User: An aspartate sits between two isoleucines on a loop of my target, a STAS domain-containing protein from Streptomyces. How does my 89-residue minibinder meet this site?

Target: MYLSNYHIADRLVIEVPEIIDIANTGQVAAGLEDLLRAPAANGVVIDLRAPIITVAGLQTLLSCQRTAREHGVTLSVAADRPMVRKAFRLTGVHRTIPVHSSLADALAAA

Starting binder: MIEELKEVKRGDKTYLIMLAYDPDQPKEGIYLTIYDGNKKRLLLIHIKNGKISEKGNISSKEKEEIIKVIEEEVGDVVKKYIDEVKKNS

Model: That aspartate is D21, and the binder's Y35, K39 and R41 gather around its loop. The binder's strands cover target P51, I52, T54 and V55, while an acidic binder loop faces target R81, P82, M83 and K86. All structures and binding outcomes here are computational estimates, and none has been measured.

User: Binder Y35 hydrogen-bonds to target D21 and rests against D21, I22 and A23. Is Y35H favourable for binding?

Model: No, it is predicted to be strongly unfavourable. Histidine keeps the hydrogen bond and touches target I22 and A23, but loses the packing against D21. The hydrogen bond alone seems insufficient, and the larger ring may fill this spot better.

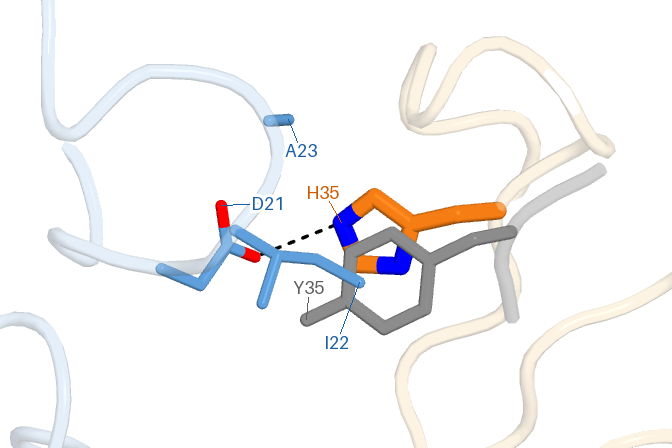
Y35H is shown beside target D21, I22 and A23, with the old side chain gray, the new one orange and target residues blue. Each close-up shows one of several predicted models, with close polar atoms joined by dashes; some don't hold up in repeat predictions, and the text doesn't count them.

User: Binder E28 forms a salt bridge with target R81 and touches P82 and M83. Does E28M make the binder less sticky?

Model: Yes, it is predicted to be less sticky. Methionine still touches target P82 and M83 but cannot pair with the charge of R81, which probably explains the loss.

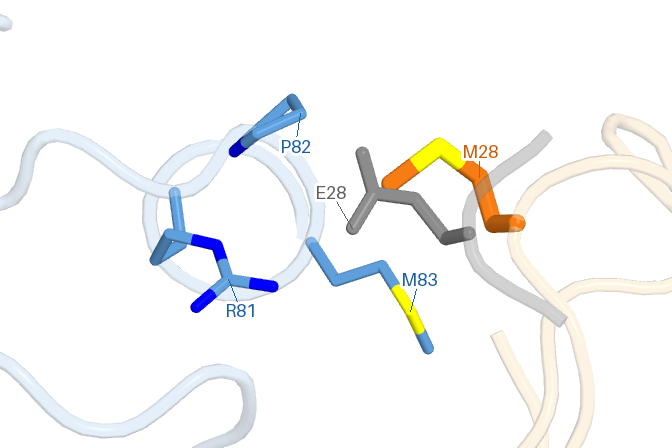
E28M is shown with target R81, P82 and M83.

User: Categorise Y35N, which replaces the ring lying against target D21, I22 and A23: affinity-enhancing, affinity-reducing or affinity-neutral.

Model: It is predicted to be sharply affinity-reducing. No reliable bound arrangement emerges, so its contacts are unknown. Asparagine can form hydrogen bonds, but presumably offers too little packing surface.

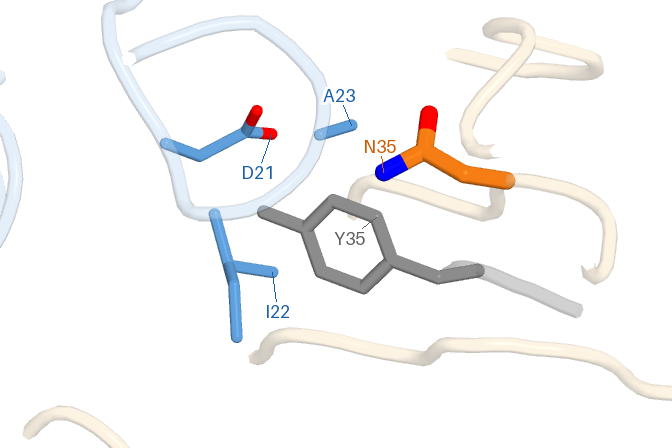
Y35N is shown with target D21, I22 and A23.

User: Binder R41 makes salt bridges with target E18 and D21, hydrogen-bonds to the I19 backbone and touches A23. Is R41Q a favourable change?

Model: No, the prediction is highly unfavourable, and the binder's placement becomes uncertain. Glutamine is shorter and uncharged, so it probably cannot replace an arginine spanning two acidic side chains.

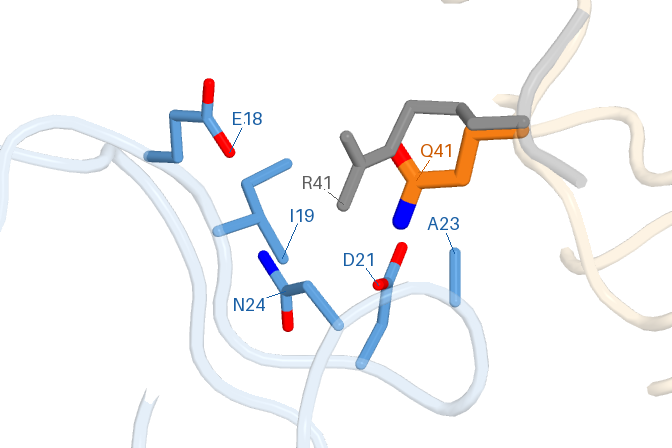
R41Q is laid onto the earlier design's pose beside target E18, I19, D21, A23 and N24.

User: Binder K39 leans on target I22. Does stickiness fall with K39W?

Model: Yes, predicted stickiness falls steeply, and the mutant has no dependable bound structure. A bulky, rigid tryptophan may not fit where the flexible lysine lies.

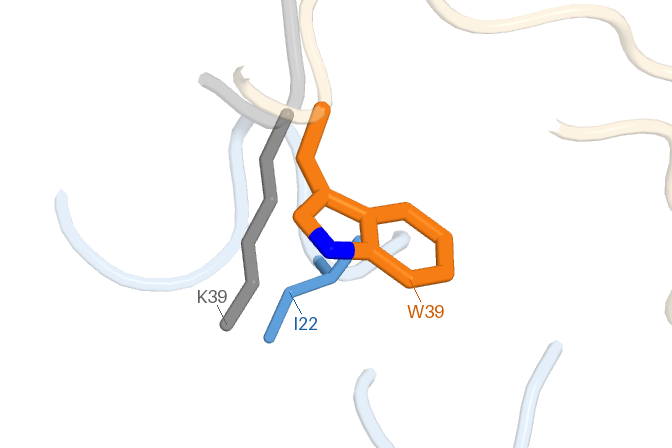
K39W is shown with target I22.

User: Binder L16 grazes target I22, binder A20 touches target I52, and the binder's E28 and R41 make their salt bridges. How would you categorise L16Y+A20N+E28A+R41F?

Model: It is computed to be strongly affinity-reducing, with no trustworthy placement. Removing charged partners from both ends of the site is a plausible cause, though the four mutations cannot be separated.

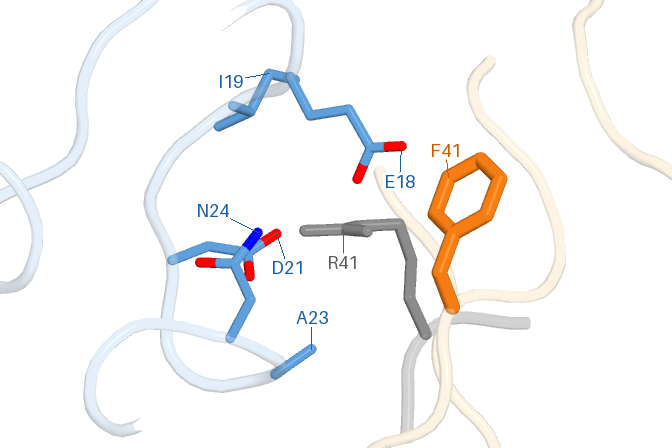
R41F is shown with target E18, I19, D21, A23 and N24.

User: Binder Q25 sits in a loop, touching target P82. Is Q25L favourable?

Model: Yes, it is predicted to be favourable, and it replaces the starting design as the running best. Leucine reaches both P82 and M83 on the target's helix, and covering more of this nonpolar patch probably helps.

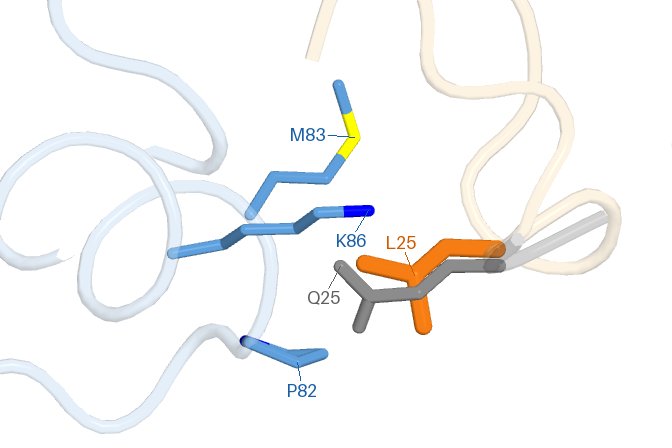
Q25L is shown with target P82, M83 and K86.

User: With that leucine against target P82 and M83, does L25K make the binder less sticky?

Model: Yes, it is expected to be less sticky. Lysine gives up that packing and lies near target R89, while binder E28 loses its salt bridge to target R81. Repulsion between positive charges may displace the binder's loop.

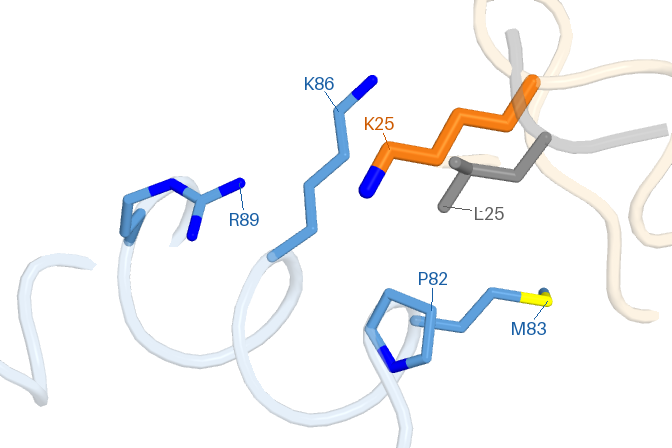
L25K is shown with target P82, M83, K86 and R89.

User: Categorise L16Y+E28Q+Y35K+R41Y. Binder L16 skims target I22, binder E28 pairs with target R81, and the binder's Y35 and R41 both engage target D21.

Model: The prediction is severely affinity-reducing, and no clear binding mode emerges. This agrees with the earlier losses at binder positions 28, 35 and 41, without singling out any mutation.

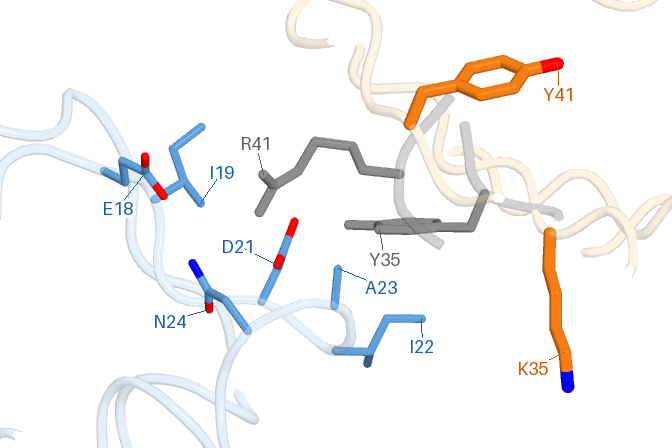
Y35K+R41Y is laid onto the earlier design's pose beside target E18, I19, D21, I22, A23 and N24.

User: Binder E62 lies on a helix and makes no lasting contact with the target. Is E62L favourable?

Model: It is predicted to be neutral, so the running best stays unchanged. Leucine also stays clear of the target, which probably explains why so little changes.

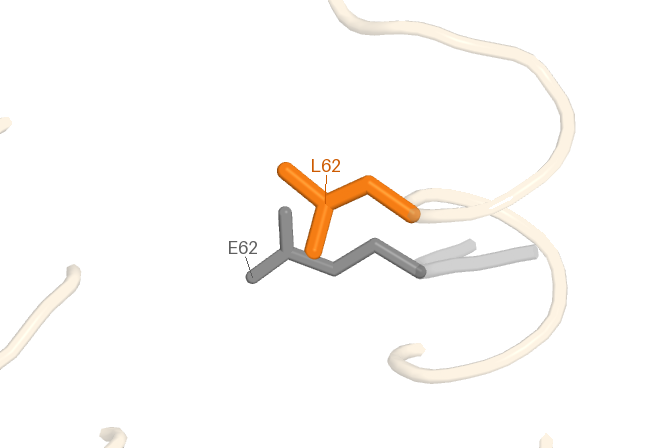
E62L is shown with no target residue near enough to draw.

User: Binder T33, on the same strand as Y35, only brushes target D21. Is the T33I mutant less sticky?

Model: No, it is predicted to be stickier, and T33I joins Q25L in the running best. Isoleucine settles against target I19, so the gain likely comes from giving that hydrophobic side chain a nonpolar partner.

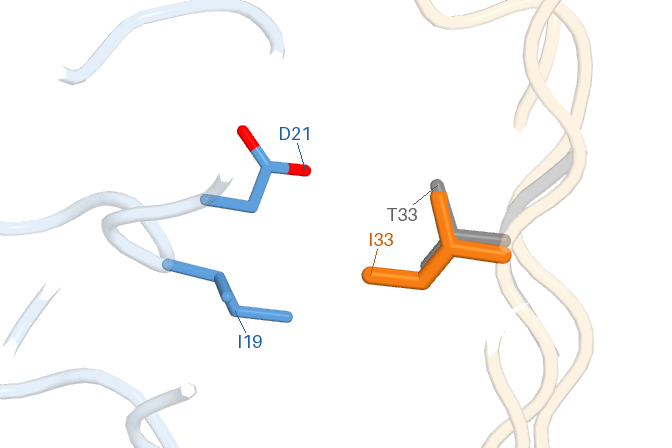
T33I is shown with target I19 and D21.

User: Categorise E3Y+D24H+L25I+Y35F. Binder E3 touches target T54 and V55 and hydrogen-bonds to the V55 backbone. Binder D24 pairs with target K86, binder L25 covers target P82 and M83, and binder Y35 hydrogen-bonds to target D21.

Model: It is modelled as affinity-reducing. The binder's I25 and F35 keep their packing, but F35 lacks the hydrogen bond, Y3 loses its hold on the target, and H24 scarcely reaches target K86. Together, the lost polar contacts probably outweigh some added packing.

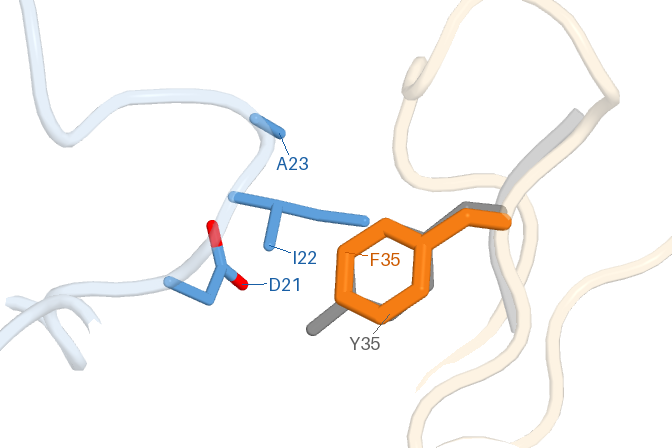
Y35F is shown with target D21, I22 and A23.

User: The binder's I30, on a strand, and E62, V74 and V78, on the helix, have no persistent target contacts. Is I30L+E62L+V74F+V78I favourable?

Model: Yes, the prediction is favourable, and all four enter the running best. None of the new side chains engages the target, so contacts do not explain the gain. Better packing within the binder is possible. E62L alone is predicted to be neutral in the earlier background, and no single mutation can take the credit.

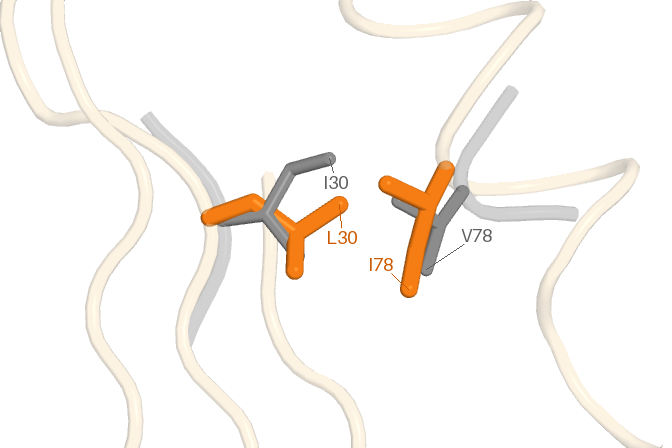
I30L+V78I is shown with no target residue near enough to draw.

User: Binder E3 meets target T54 and V55, binder Y31 lies on target P51 and I52, binder I33 touches target I19, and binder R41 bridges target E18 and D21. Is E3D+Y31F+I33F+R41F less sticky?

Model: Yes, it is predicted to be far less sticky. The binder's F31 and F33 keep the same packing partners, but D3 loses the backbone hydrogen bond, and F41 gives up both salt bridges and its own hydrogen bond. These polar losses are the likely cause, though their shares are unknown.

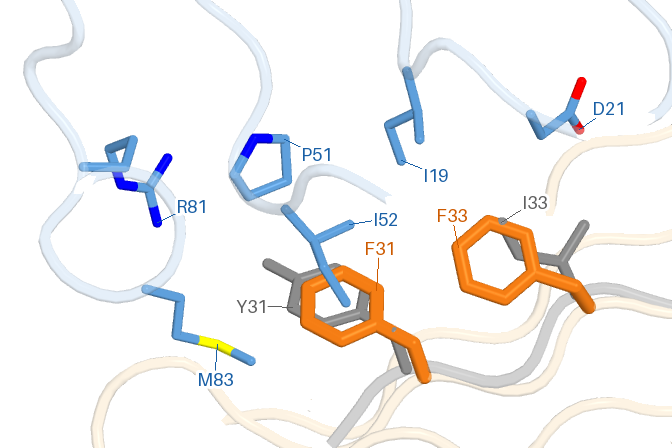
Y31F+I33F is shown with target I19, D21, P51, I52, R81 and M83.

User: Binder E28 still pairs with target R81 and touches P82 and M83. How would you categorise E28A?

Model: It is computed to be affinity-reducing. Alanine keeps only the contact with target M83. Both methionine and alanine lose the salt bridge and fare worse, suggesting that the negative charge matters here.

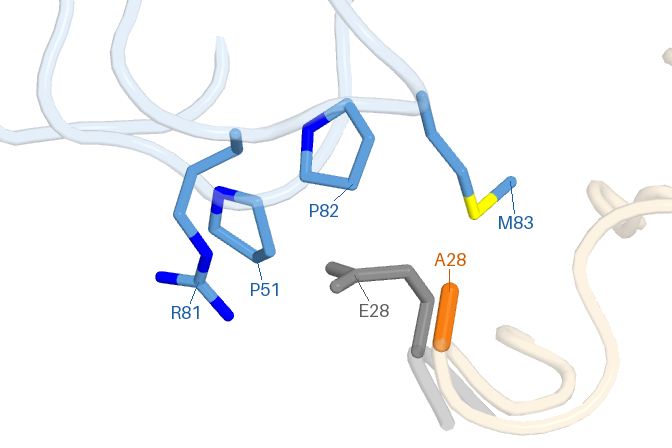
E28A is shown with target P51, R81, P82 and M83.

User: Binder L25 rests on target P82 and M83. Is L25E favourable?

Model: It is predicted to be neutral, and the running best keeps leucine. Glutamate covers the same two target residues, so that coverage may matter more than hydrophobicity. Its charge probably suits these basic surroundings better than lysine's does.

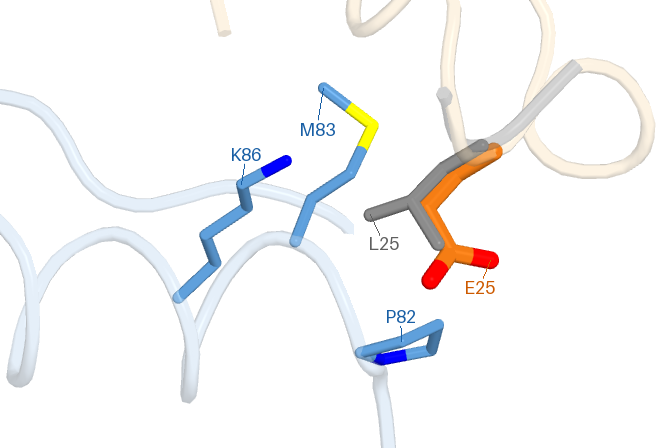
L25E is shown with target P82, M83 and K86.

User: Binder D24 pairs with target K86, binder L25 covers target P82 and M83, binder Y31 contacts target P51 and I52, and binder L44 grazes target I19. Does D24S+L25M+Y31L+L44N lessen stickiness?

Model: Yes, predicted stickiness drops. Serine trades the salt bridge to target K86 for a hydrogen bond, while methionine covers P82, M83 and K86. Leucine touches target I19 and I52 but leaves P51, and asparagine makes no lasting contact. Losing the charge pair may contribute, but no mutation is isolated.

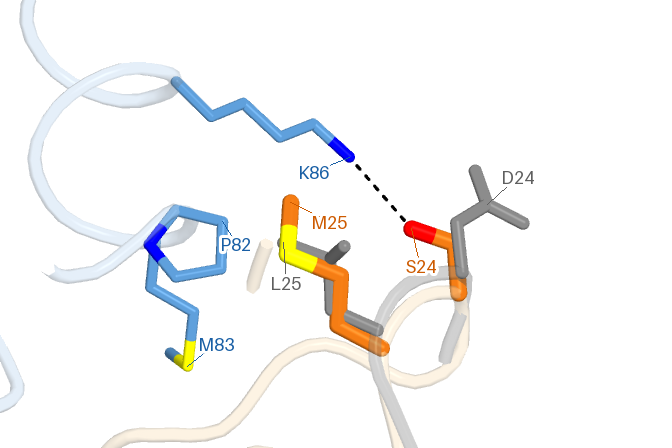
L25M+D24S is shown with target P82, M83 and K86.

User: Which design is best overall?

Model: The one carrying Q25L+I30L+T33I+E62L+V74F+V78I. It is predicted to bind far better than the starting design, and its interface is modelled with confidence.

Final binder: MIEELKEVKRGDKTYLIMLAYDPDLPKEGLYLIIYDGNKKRLLLIHIKNGKISEKGNISSKLKEEIIKVIEEEFGDVIKKYIDEVKKNS

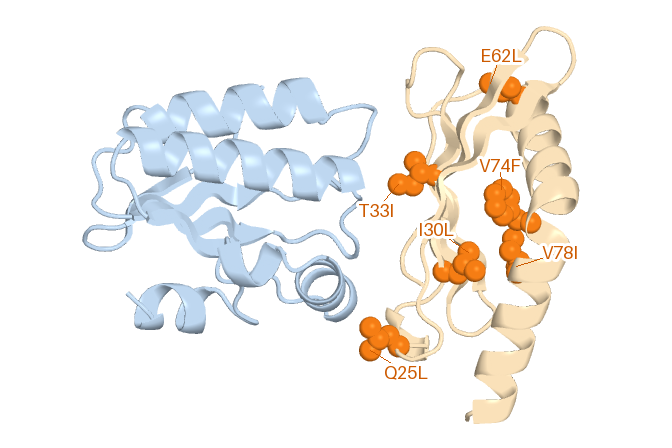
The whole final complex is shown with the target pale blue, the binder pale orange and the side chains that differ from the start as orange spheres.

User: What does this target want from a binder?

Model: Around target D21, the predictions favour an arginine at binder position 41 to bridge target E18 and D21, and a tyrosine at binder position 35 for both packing and a hydrogen bond. Target I19 suits a nonpolar partner such as binder I33. In the middle, binder Y31 covers target P51 and I52 and binder E3 hydrogen-bonds to the target's V55 backbone, though neither is tested alone.

At the basic end, they favour acidic side chains: binder E28 for target R81 and, less certainly, binder D22 and D24 for target K86. Binder position 25 does best covering target P82 and M83, as leucine and glutamate both do. They argue against a positive charge there, a bulky ring at binder position 39, a smaller side chain at 35, and removing the charge at 28 or 41.